The target was polyphosphate glucokinase.

Target sequence: MQIFGVDIGGSGIKGAPVDLDRGELAQERHKVLTPHPATPEGVAGCVAEVIGAFSWKGPVGVTFPGVVTGGVTRSAANVDKAWVGTDAAALLSRELDGLPVAVLNDADAAGVAEMTYGAGRGRGGTVILLTLGTGIGSALFTDGQLVPNSELGHLELKGHDAETRASVKAKEDGELTWERWAHRLQKYLAHVEMLFSPDLFILGGGVSRKPEKFLPLIQGIRAEIVPAKLQNDAGIVGAAMAARDLARRAG

Starting minibinder sequence: SEVKEFYDYILKKYKGKGKKAFDAFAKYLRKTGRQELMDELLEAAEDLDNDEDFAKLMKEFYEKLLA

This is the structural model for those sequences.
């Protein structure tokens, strides 16, 4: 079964049909640059361009870098403020000549993909996926079921928004060594663990391709910590899963 | 001692660059099996923002190793 997934990022909008039986892209993804400003209309046009490259006529899933409830975007990080309150599912469906569209948070999409096809497969209990990049995205699961729209990167840690201290951008901007950054990440994980008592942390983002650089430096965390497996494709795969679920409900 | 030789080396190599000397010292603690001391050092340094303060803290912890 193939369903189309689109991942809206800060620099690029990427998409491909997804083989949901395998949890893999069915074709090489197509990318366009994210417009500046990233308005709802500008982004919708780019999404249509990506989908049009494949002549796709079926359901579409789309990630959004913010909170999404009932298809409506509730926050805007790194995109135009006009997104707040926009019925993104309806907007995108109209741009796509009425194709069914599911919209969900980008970290939630990555987490759902990891729980089904990746590092979280078969895991019950409490699982938290954290995407480490420009900020920290989070996806929270209880016995495999998503608790949508968590924003654990915005927890306050020592008077700071935690992602401003422990993200990969924070490491890069501060020119932190692996030791110093891992120490900050360790404190962040301990704080999350104190609040949620997870059984497993899944760490995503580009840094997770080199887990040997930092995972051995993290101590004092009771939860198992593993790197994500789906990497850059997780958002696209998770978006397609959401569209499949929407199509099943409609049908 | 090997600790003193390393410390003198990083002071010379990173003269006037206390943060860089500090980072080298933290890495030395990790590589020589002193993870707990490294964690204490990094915690104490979390909000420091200048070379002089980094160098002062590094010296304090170096003296702990010698005692």
């Amino acid at each position: 079964m193939q369903i189309f997934g689109v991942d809206i990022g800060g620099s690029g909008i990427k998409g491909a049909p997804v083989d949901l039986d395998r949890g893999e892209l069915a074709q090489e993804r197509h990318k366009v640059l994210t417009p500046h400003p990233a308005t709802p209309e500008g982004v919708a046009g780019c999404v249509a361009e990506v989908i049009g490259a494949f002549s796709w006529k079926g359901p579409v899933g789309v990630t959004f870098p913010g909170v999404v409830t009932g298809g409506v975007t509730r926050s805007a990080a790194n995109v135009d403020k006009a997104w707040v309150g926009t019925d993104a599912a309806a907007l995108l469906s109209r741009e796509l000549d009425g194709l069914p569209v599911a919209v969900l948070n980008d970290a939630d999409a990555a987490g759902v993909a990891e729980m089904t096809y990746g590092a979280g497969r078969g895991r019950g209990g409490t699982v938290i996926l954290l995407t480490l990049g420009t900020g920290i995205g989070s996806a929270l699961f209880t016995d495999g079921q998503l608790v949508p729209n968590s924003e654990l990167g915005h927890l306050e840690l020592k008077g700071h928004d935690a992602e401003t201290r422990a993200s990969v951008k924070a490491k890069e901007d501060g020119e932190l060594t692996w030791e110093r950054w891992a120490h900050r990440l360790q404190k962040y994980l301990a704080h999350v663990e104190m609040l949620f008592s997870p059984d497993l942390f899944i760490l995503g983002g580009g840094v997770s391709r080199k887990p040997e650089k930092f995972l051995p430096l993290i101590q004092g965390i009771r939860a198992e910590i593993v790197p994500a497996k789906l990497q850059n494709d997780a958002g696209i795969v998770g978006a397609a899963m959401a569209a499949r679920d929407l199509a099943r409900r409609a049908g | 001692s090997e600790v003193k030789e390393f410390y003198d080396y990083i002071l010379k190599k990173y003269k006037g660059k206390g943060k860089k000397a500090f980072d080298a010292f933290a890495k030395y603690l990790r590589k020589t099996g002193r993870q707990e001391l490294m964690d204490e050092l990094l915690e104490a340094a979390e909000d420091l923002d200048n070379d002089e303060d980094f160098a002062k803290l590094m010296k304090e912890f170096y003296e702990k190793l010698l005692a």

All structures and changes in binding described here were predicted by computation, and none was measured.

The first mutant was K19N+D39E. Binder K19, in helix 2, hydrogen-bonded to the backbone of target G174 but lay near the like charge of R180, while binder D39, in helix 3, only grazed target H183 and Q186. With these edits, binding was expected to increase over the starting design, and the mutant became the running best. N19 made no lasting contact, E39 hydrogen-bonded to target H183 and Q186, and binder D23 gained a salt bridge to target R180. Relief of charge repulsion and the longer reach of glutamate may both have contributed.

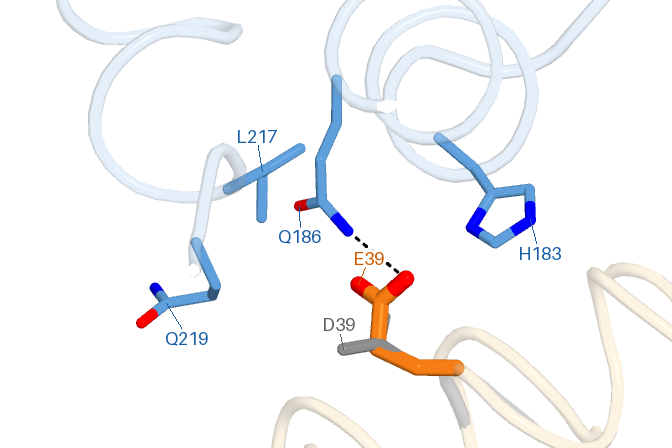
D39E, with the old side chain in gray, the new one in orange, and target H183, Q186, L217 and Q219 in blue. Throughout, dashed lines are the polar contacts of just the one model drawn; the discussion ignores those that don't recur across predictions.

In R30F+E46D+M58A, binder R30 of helix 2 had rested against target L217 and paired with E179, loop residue E46 had formed salt bridges with target K158, R165 and K187, and M58 of helix 4 had no stable contact. The predicted outcome was an improvement, and the edits were kept. F30 lay against target L217, and D46 retained the bridges to R165 and K187 while adding a backbone hydrogen bond to R165. Binder Q35 also bonded to the backbone of target L217. A phenyl ring plausibly suited the leucine better than arginine had, although its effect was not isolated.

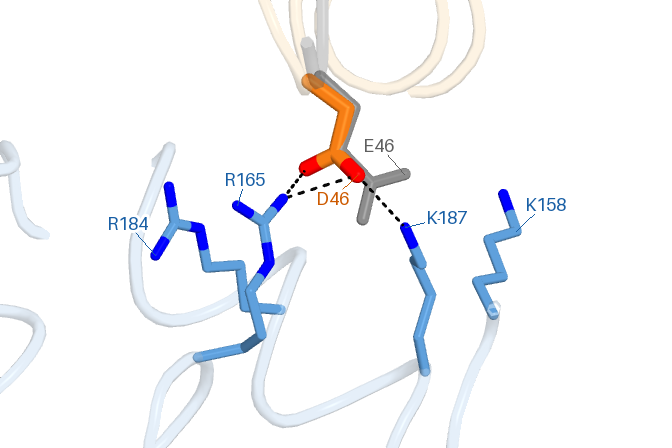
E46D beside target K158, R165, R184 and K187.

M38Y+L66I altered a helix 3 methionine that leaned on target E179 and a helix 4 leucine with no regular partner on the target. This binder was predicted to be a stronger hit than the running best and replaced it. Y38 still met target E179, and I66 stayed out of contact. Binder D46 gained a salt bridge to target R184 and moved its backbone hydrogen bond there from R165, while binder Q35 and E43 lost their links to target L217 and K187, respectively. The larger ring may have filled the space beside E179 better, but the mixed changes left the cause uncertain.

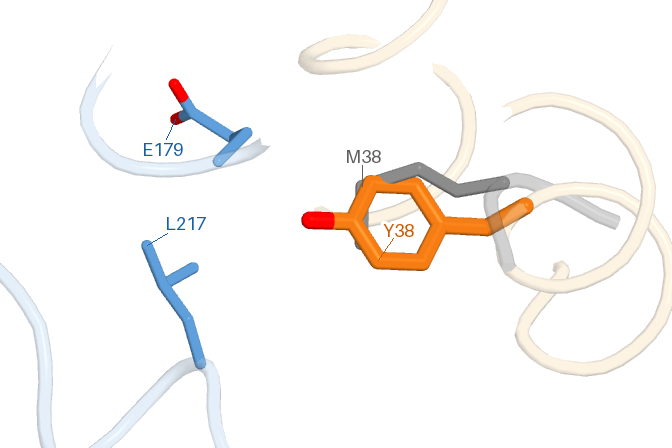
M38Y beside target E179 and L217.

Both edits of E43H+A45D fell in helix 3, where E43 formed a salt bridge with target K158 and a hydrogen bond with H183, and A45 had no consistent contact. Predicted binding deteriorated sharply, and the running best stood. The mutant could not be placed reliably on the target, so no new contacts could be read. Histidine would have removed the negative charge facing target K158, and aspartate, a poor helix former, may have unsettled the helix.

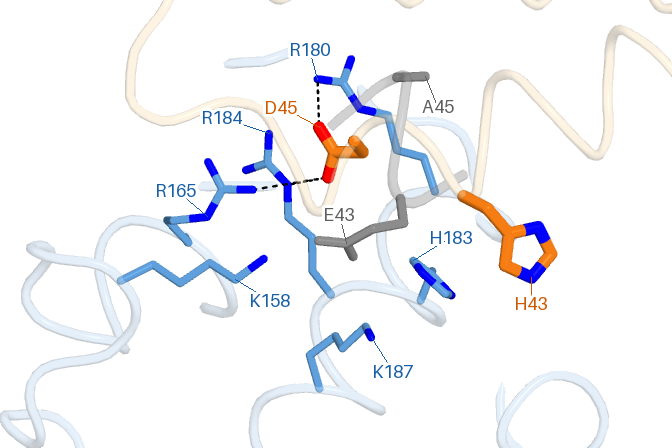
E43H+A45D with target K158, R165, R180, H183, R184 and K187.

E43P+D46E+F54Y replaced the same glutamate, along with binder D46, then paired with target K158, R165 and R184, and binder F54, which lay against target R180 from helix 4. This form was modelled to grip the target far less tightly and was discarded. No dependable binding arrangement emerged. Proline both removes the acid and interrupts helical hydrogen bonding, which made it a likely culprit, though the other edits could have shared the blame.

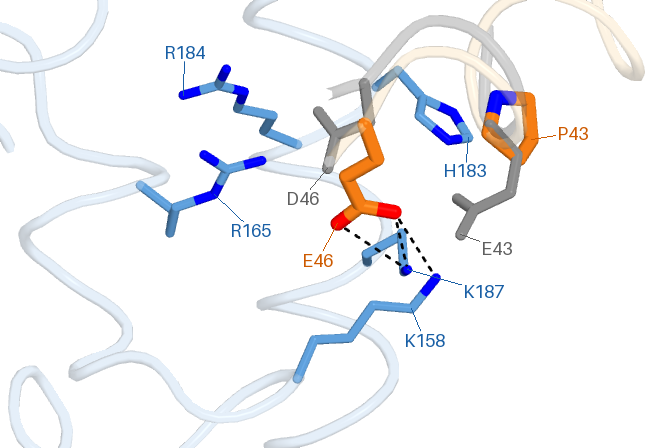
E43P+D46E with target K158, R165, H183, R184 and K187.

F30M+A45W+D47W changed the binder's ring on target L217, its noncontacting A45, and its loop aspartate paired with target R165. Binding was expected to fall far below that of the running best, and the edits were dropped. Neither M30 nor W45 held a contact, whereas W47 spread across target L157, K158, H160, A162, R165, R184 and K187, with backbone hydrogen bonds to H160 and R165. The binder shifted, bringing its N19, F22 and D23 onto target R180 but parting its K27 and Y38 from target E179 and its E39 from target Q186. Accommodating the added bulk apparently cost more elsewhere than the new surface repaid.

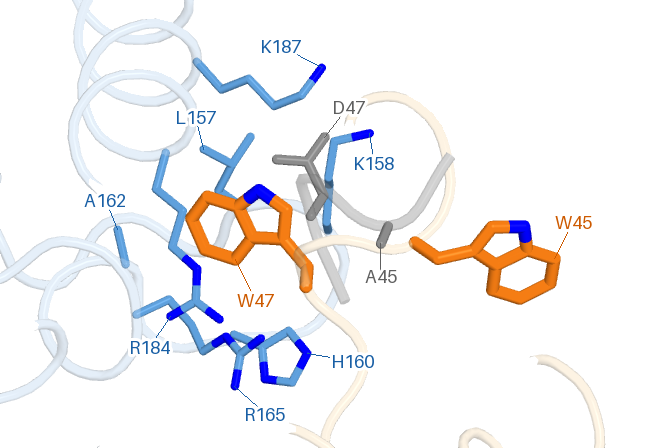
A45W+D47W, with the old binder laid onto the new pose, beside target L157, K158, H160, A162, R165, R184 and K187.

In F30Y+Q35Y+D47E, the original binder residues had respectively covered target L217, brushed Q219 from helix 3, and paired with R165. The computed outcome was a loss, so the running best was retained. Y30 stayed on target L217 and hydrogen-bonded to the backbone of P216, Y35 found no steady partner, and E47 exchanged the salt bridge for a hydrogen bond to target H160. Binder E43 and D46 gained bridges to target K187, and the backbone bond of D46 returned from target R184 to R165. Losing the charge pair at position 47 may have mattered, but given these gains the contacts did not clearly explain the result.

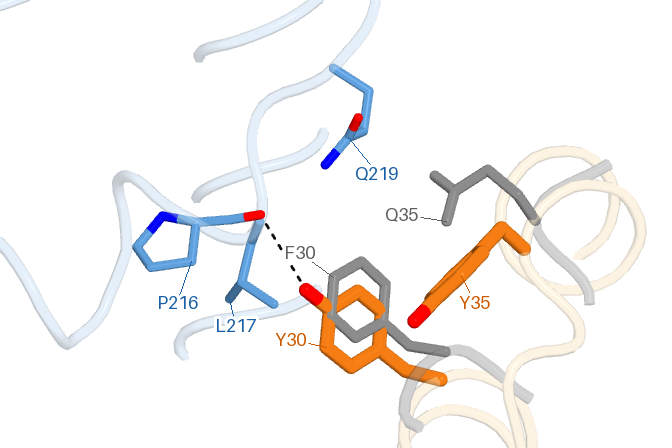
F30Y+Q35Y near target P216, L217 and Q219.

K27Y+Y38F+D47Q involved binder K27 of helix 2 and Y38 of helix 3, both resting on target E179, and again the aspartate facing target R165. The mutant was predicted to be a much weaker hit and was set aside. Its position on the target was unresolved. Removing a positive charge and a hydroxyl near E179, together with a negative charge near R165, probably eroded the polar match between the surfaces.

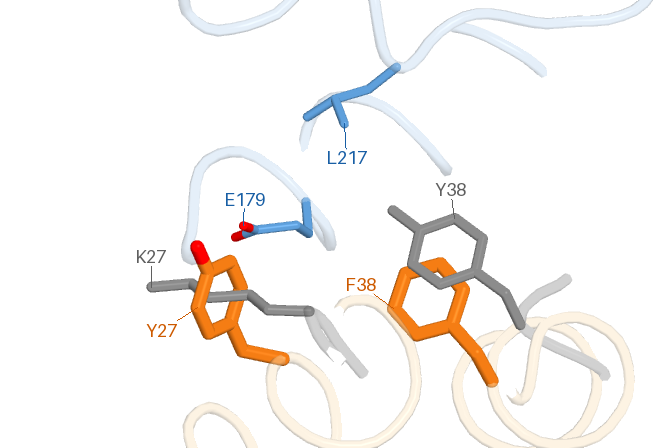
K27Y+Y38F near target E179 and L217.

L37I+D49E made conservative changes in helix 3 and the following loop, at residues without persistent target contacts. Predicted binding improved, and both edits were carried forward. Neither I37 nor E49 engaged the target, so the contacts offered no explanation.

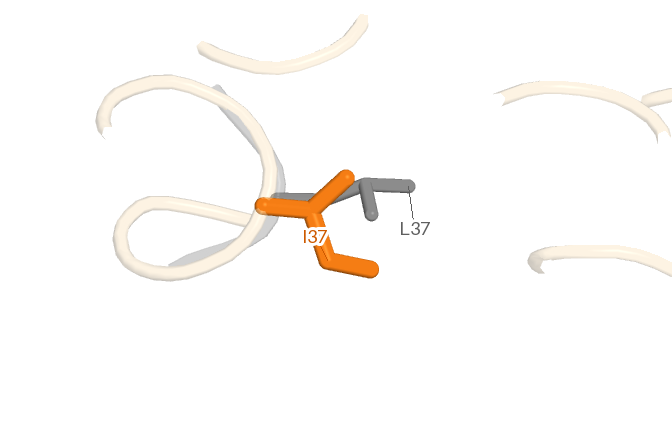
L37I, with no target residue close enough to be drawn.

F30R+E39N restored the starting arginine in place of the ring on target L217 and replaced the glutamate bonded to target Q186. This form was predicted to hold the target far less tightly and was not kept. R30 touched target L217 and recovered its salt bridge with E179, but N39 only skimmed target H183 and Q186. Binder E43 and D46 gained bridges to target K187, and D46 lost its bridge to K158. Asparagine seemed too short, as aspartate had been, and the added charge pairs evidently did not make up for the missing hydrogen bond or aromatic ring.

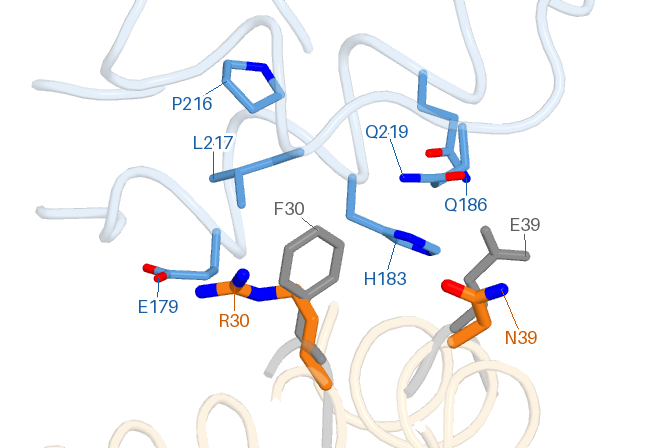
F30R+E39N with target E179, H183, Q186, P216, L217 and Q219.

In K15P+A45G+F61Y, binder A45 had lightly touched target R180, while K15 in a loop and F61 in helix 4 had no sustained contact. Binding was expected to increase, and the mutant became the running best. None of the new residues held a target contact. An indirect effect, such as stiffening of the loop by proline, was possible, but the interface revealed no cause.

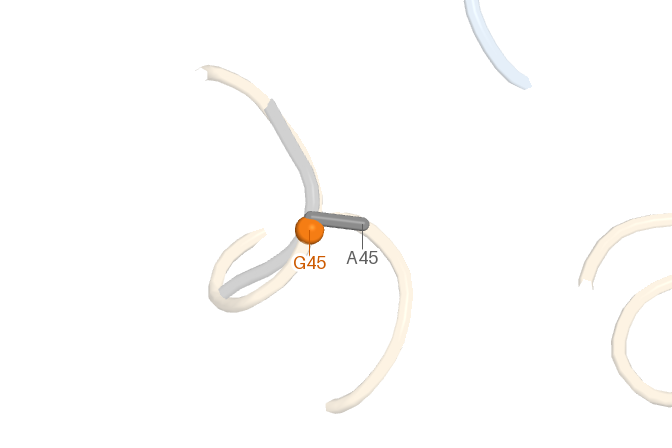
A45G, with no target residue near enough to be shown.

F30V+E43Q+D46E changed the binder's ring on target L217, its glutamate at target K158 and H183, and its aspartate at target R165 and R184. The predicted outcome was a large loss, leaving the running best unchanged. No trustworthy model of the complex resulted. Glutamine preserves the size of glutamate without its charge, so the result fitted a need for an acid at position 43, although the smaller valine and the longer side chain at 46 could also have contributed.

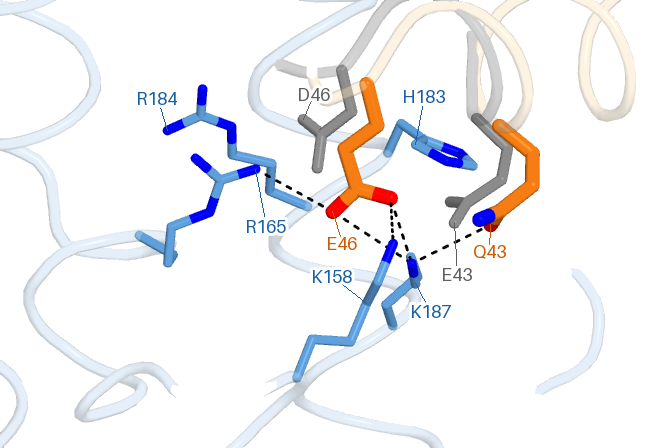
E43Q+D46E beside target K158, R165, H183, R184 and K187.

E39Q+D46P replaced the binder acid bonded to target Q186 and the one bridging target R165 and R184. This binder was computed to be a far weaker hit and was rejected. How it would sit on the target remained uncertain. Proline can neither form salt bridges nor donate a backbone hydrogen bond, and so may have released the loop from the arginines, but the effect of neutralizing position 39 could not be separated.

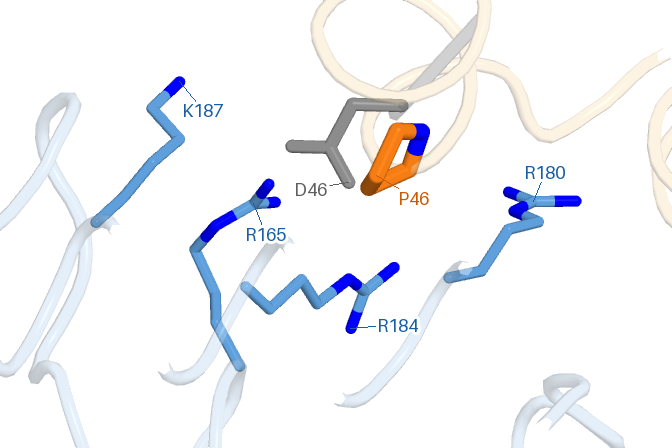
D46P beside target R165, R180, R184 and K187.

F54I+L57I lay in helix 4, where F54 rested on target R180 and L57 had no stable contact. Predicted binding improved, and the edits were adopted. I54 only grazed R180, and I57 remained out of contact. However, binder N19 now hydrogen-bonded to target R180, binder F22 settled against the same arginine, and binder Q35 met target Q219. Binder D46 gave up its close packing and backbone bond with target R184. The smaller residue at 54 may have allowed R180 to engage helix 2.

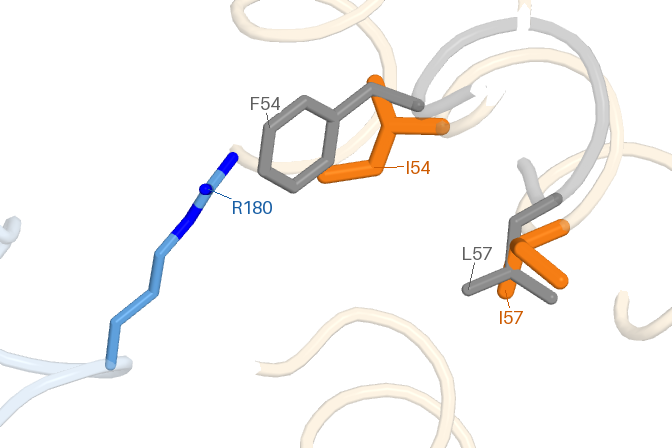
F54I+L57I near target R180.

N19E+D23N+E43K altered binder N19 and D23, which held target R180 by a hydrogen bond and a salt bridge, and the glutamate engaging target K158 and H183. This form was predicted to grip the target much less tightly and was not retained. It could not be positioned with any certainty. Lysine at 43 would have faced the like charge of target K158, and moving the acid from 23 to 19 may have disturbed the hold on R180.

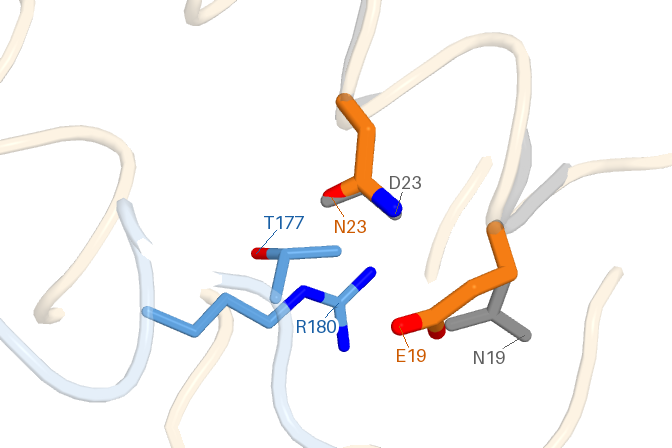
N19E+D23N, with the mutant laid onto the earlier design's pose, near target T177 and R180.

The best design overall was the one produced by F54I+L57I, which also carried K15P+K19N+R30F+L37I+M38Y+D39E+A45G+E46D+D49E+M58A+F61Y+L66I. It was predicted to bind far better than the starting design, and its interface was modelled with confidence.

Final sequence: SEVKEFYDYILKKYPGKGNKAFDAFAKYLFKTGRQEIYEELLEAGDDLENDEDIAKIAKEYYEKLIA

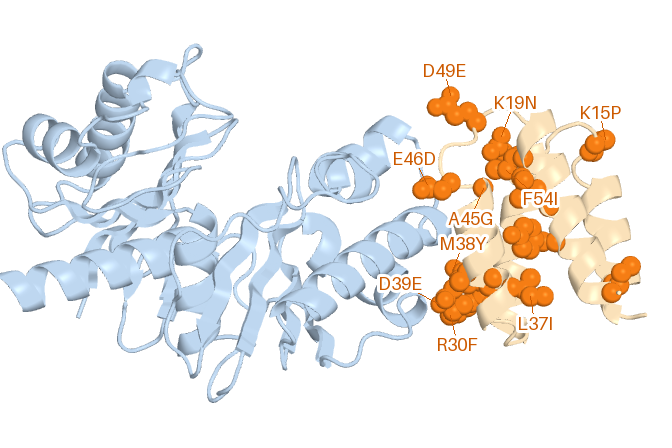
The whole final complex, with the target in pale blue, the binder in pale orange, and side chains that differ from the start as orange spheres.

Taken together, the predictions favored a binder that presented acids to the target's basic surface: glutamate at 43 for target K158 and H183, aspartates at 46 and 47 for target R165 and R184, and aspartate at 23 for target R180. Binder N19, F22 and L42 completed the surroundings of R180, with L42 also meeting target H183, and isoleucine sufficed at 54. Elsewhere, the favored binder had a glutamate at 39 long enough to reach target Q186, phenylalanine at 30 against target L217, lysine at 27 and tyrosine at 38 against target E179, and glutamine at 35 beside target Q219.

The predictions disfavored mutants that removed the acid at 39, 43, 46 or 47, placed proline at 43 or 46, replaced F30, or introduced tryptophans at 45 and 47. Additional contacts did not ensure better predicted binding, and some gains came with no new contact at all. Because every mutant combined several edits, the preference at each single position remained an inference.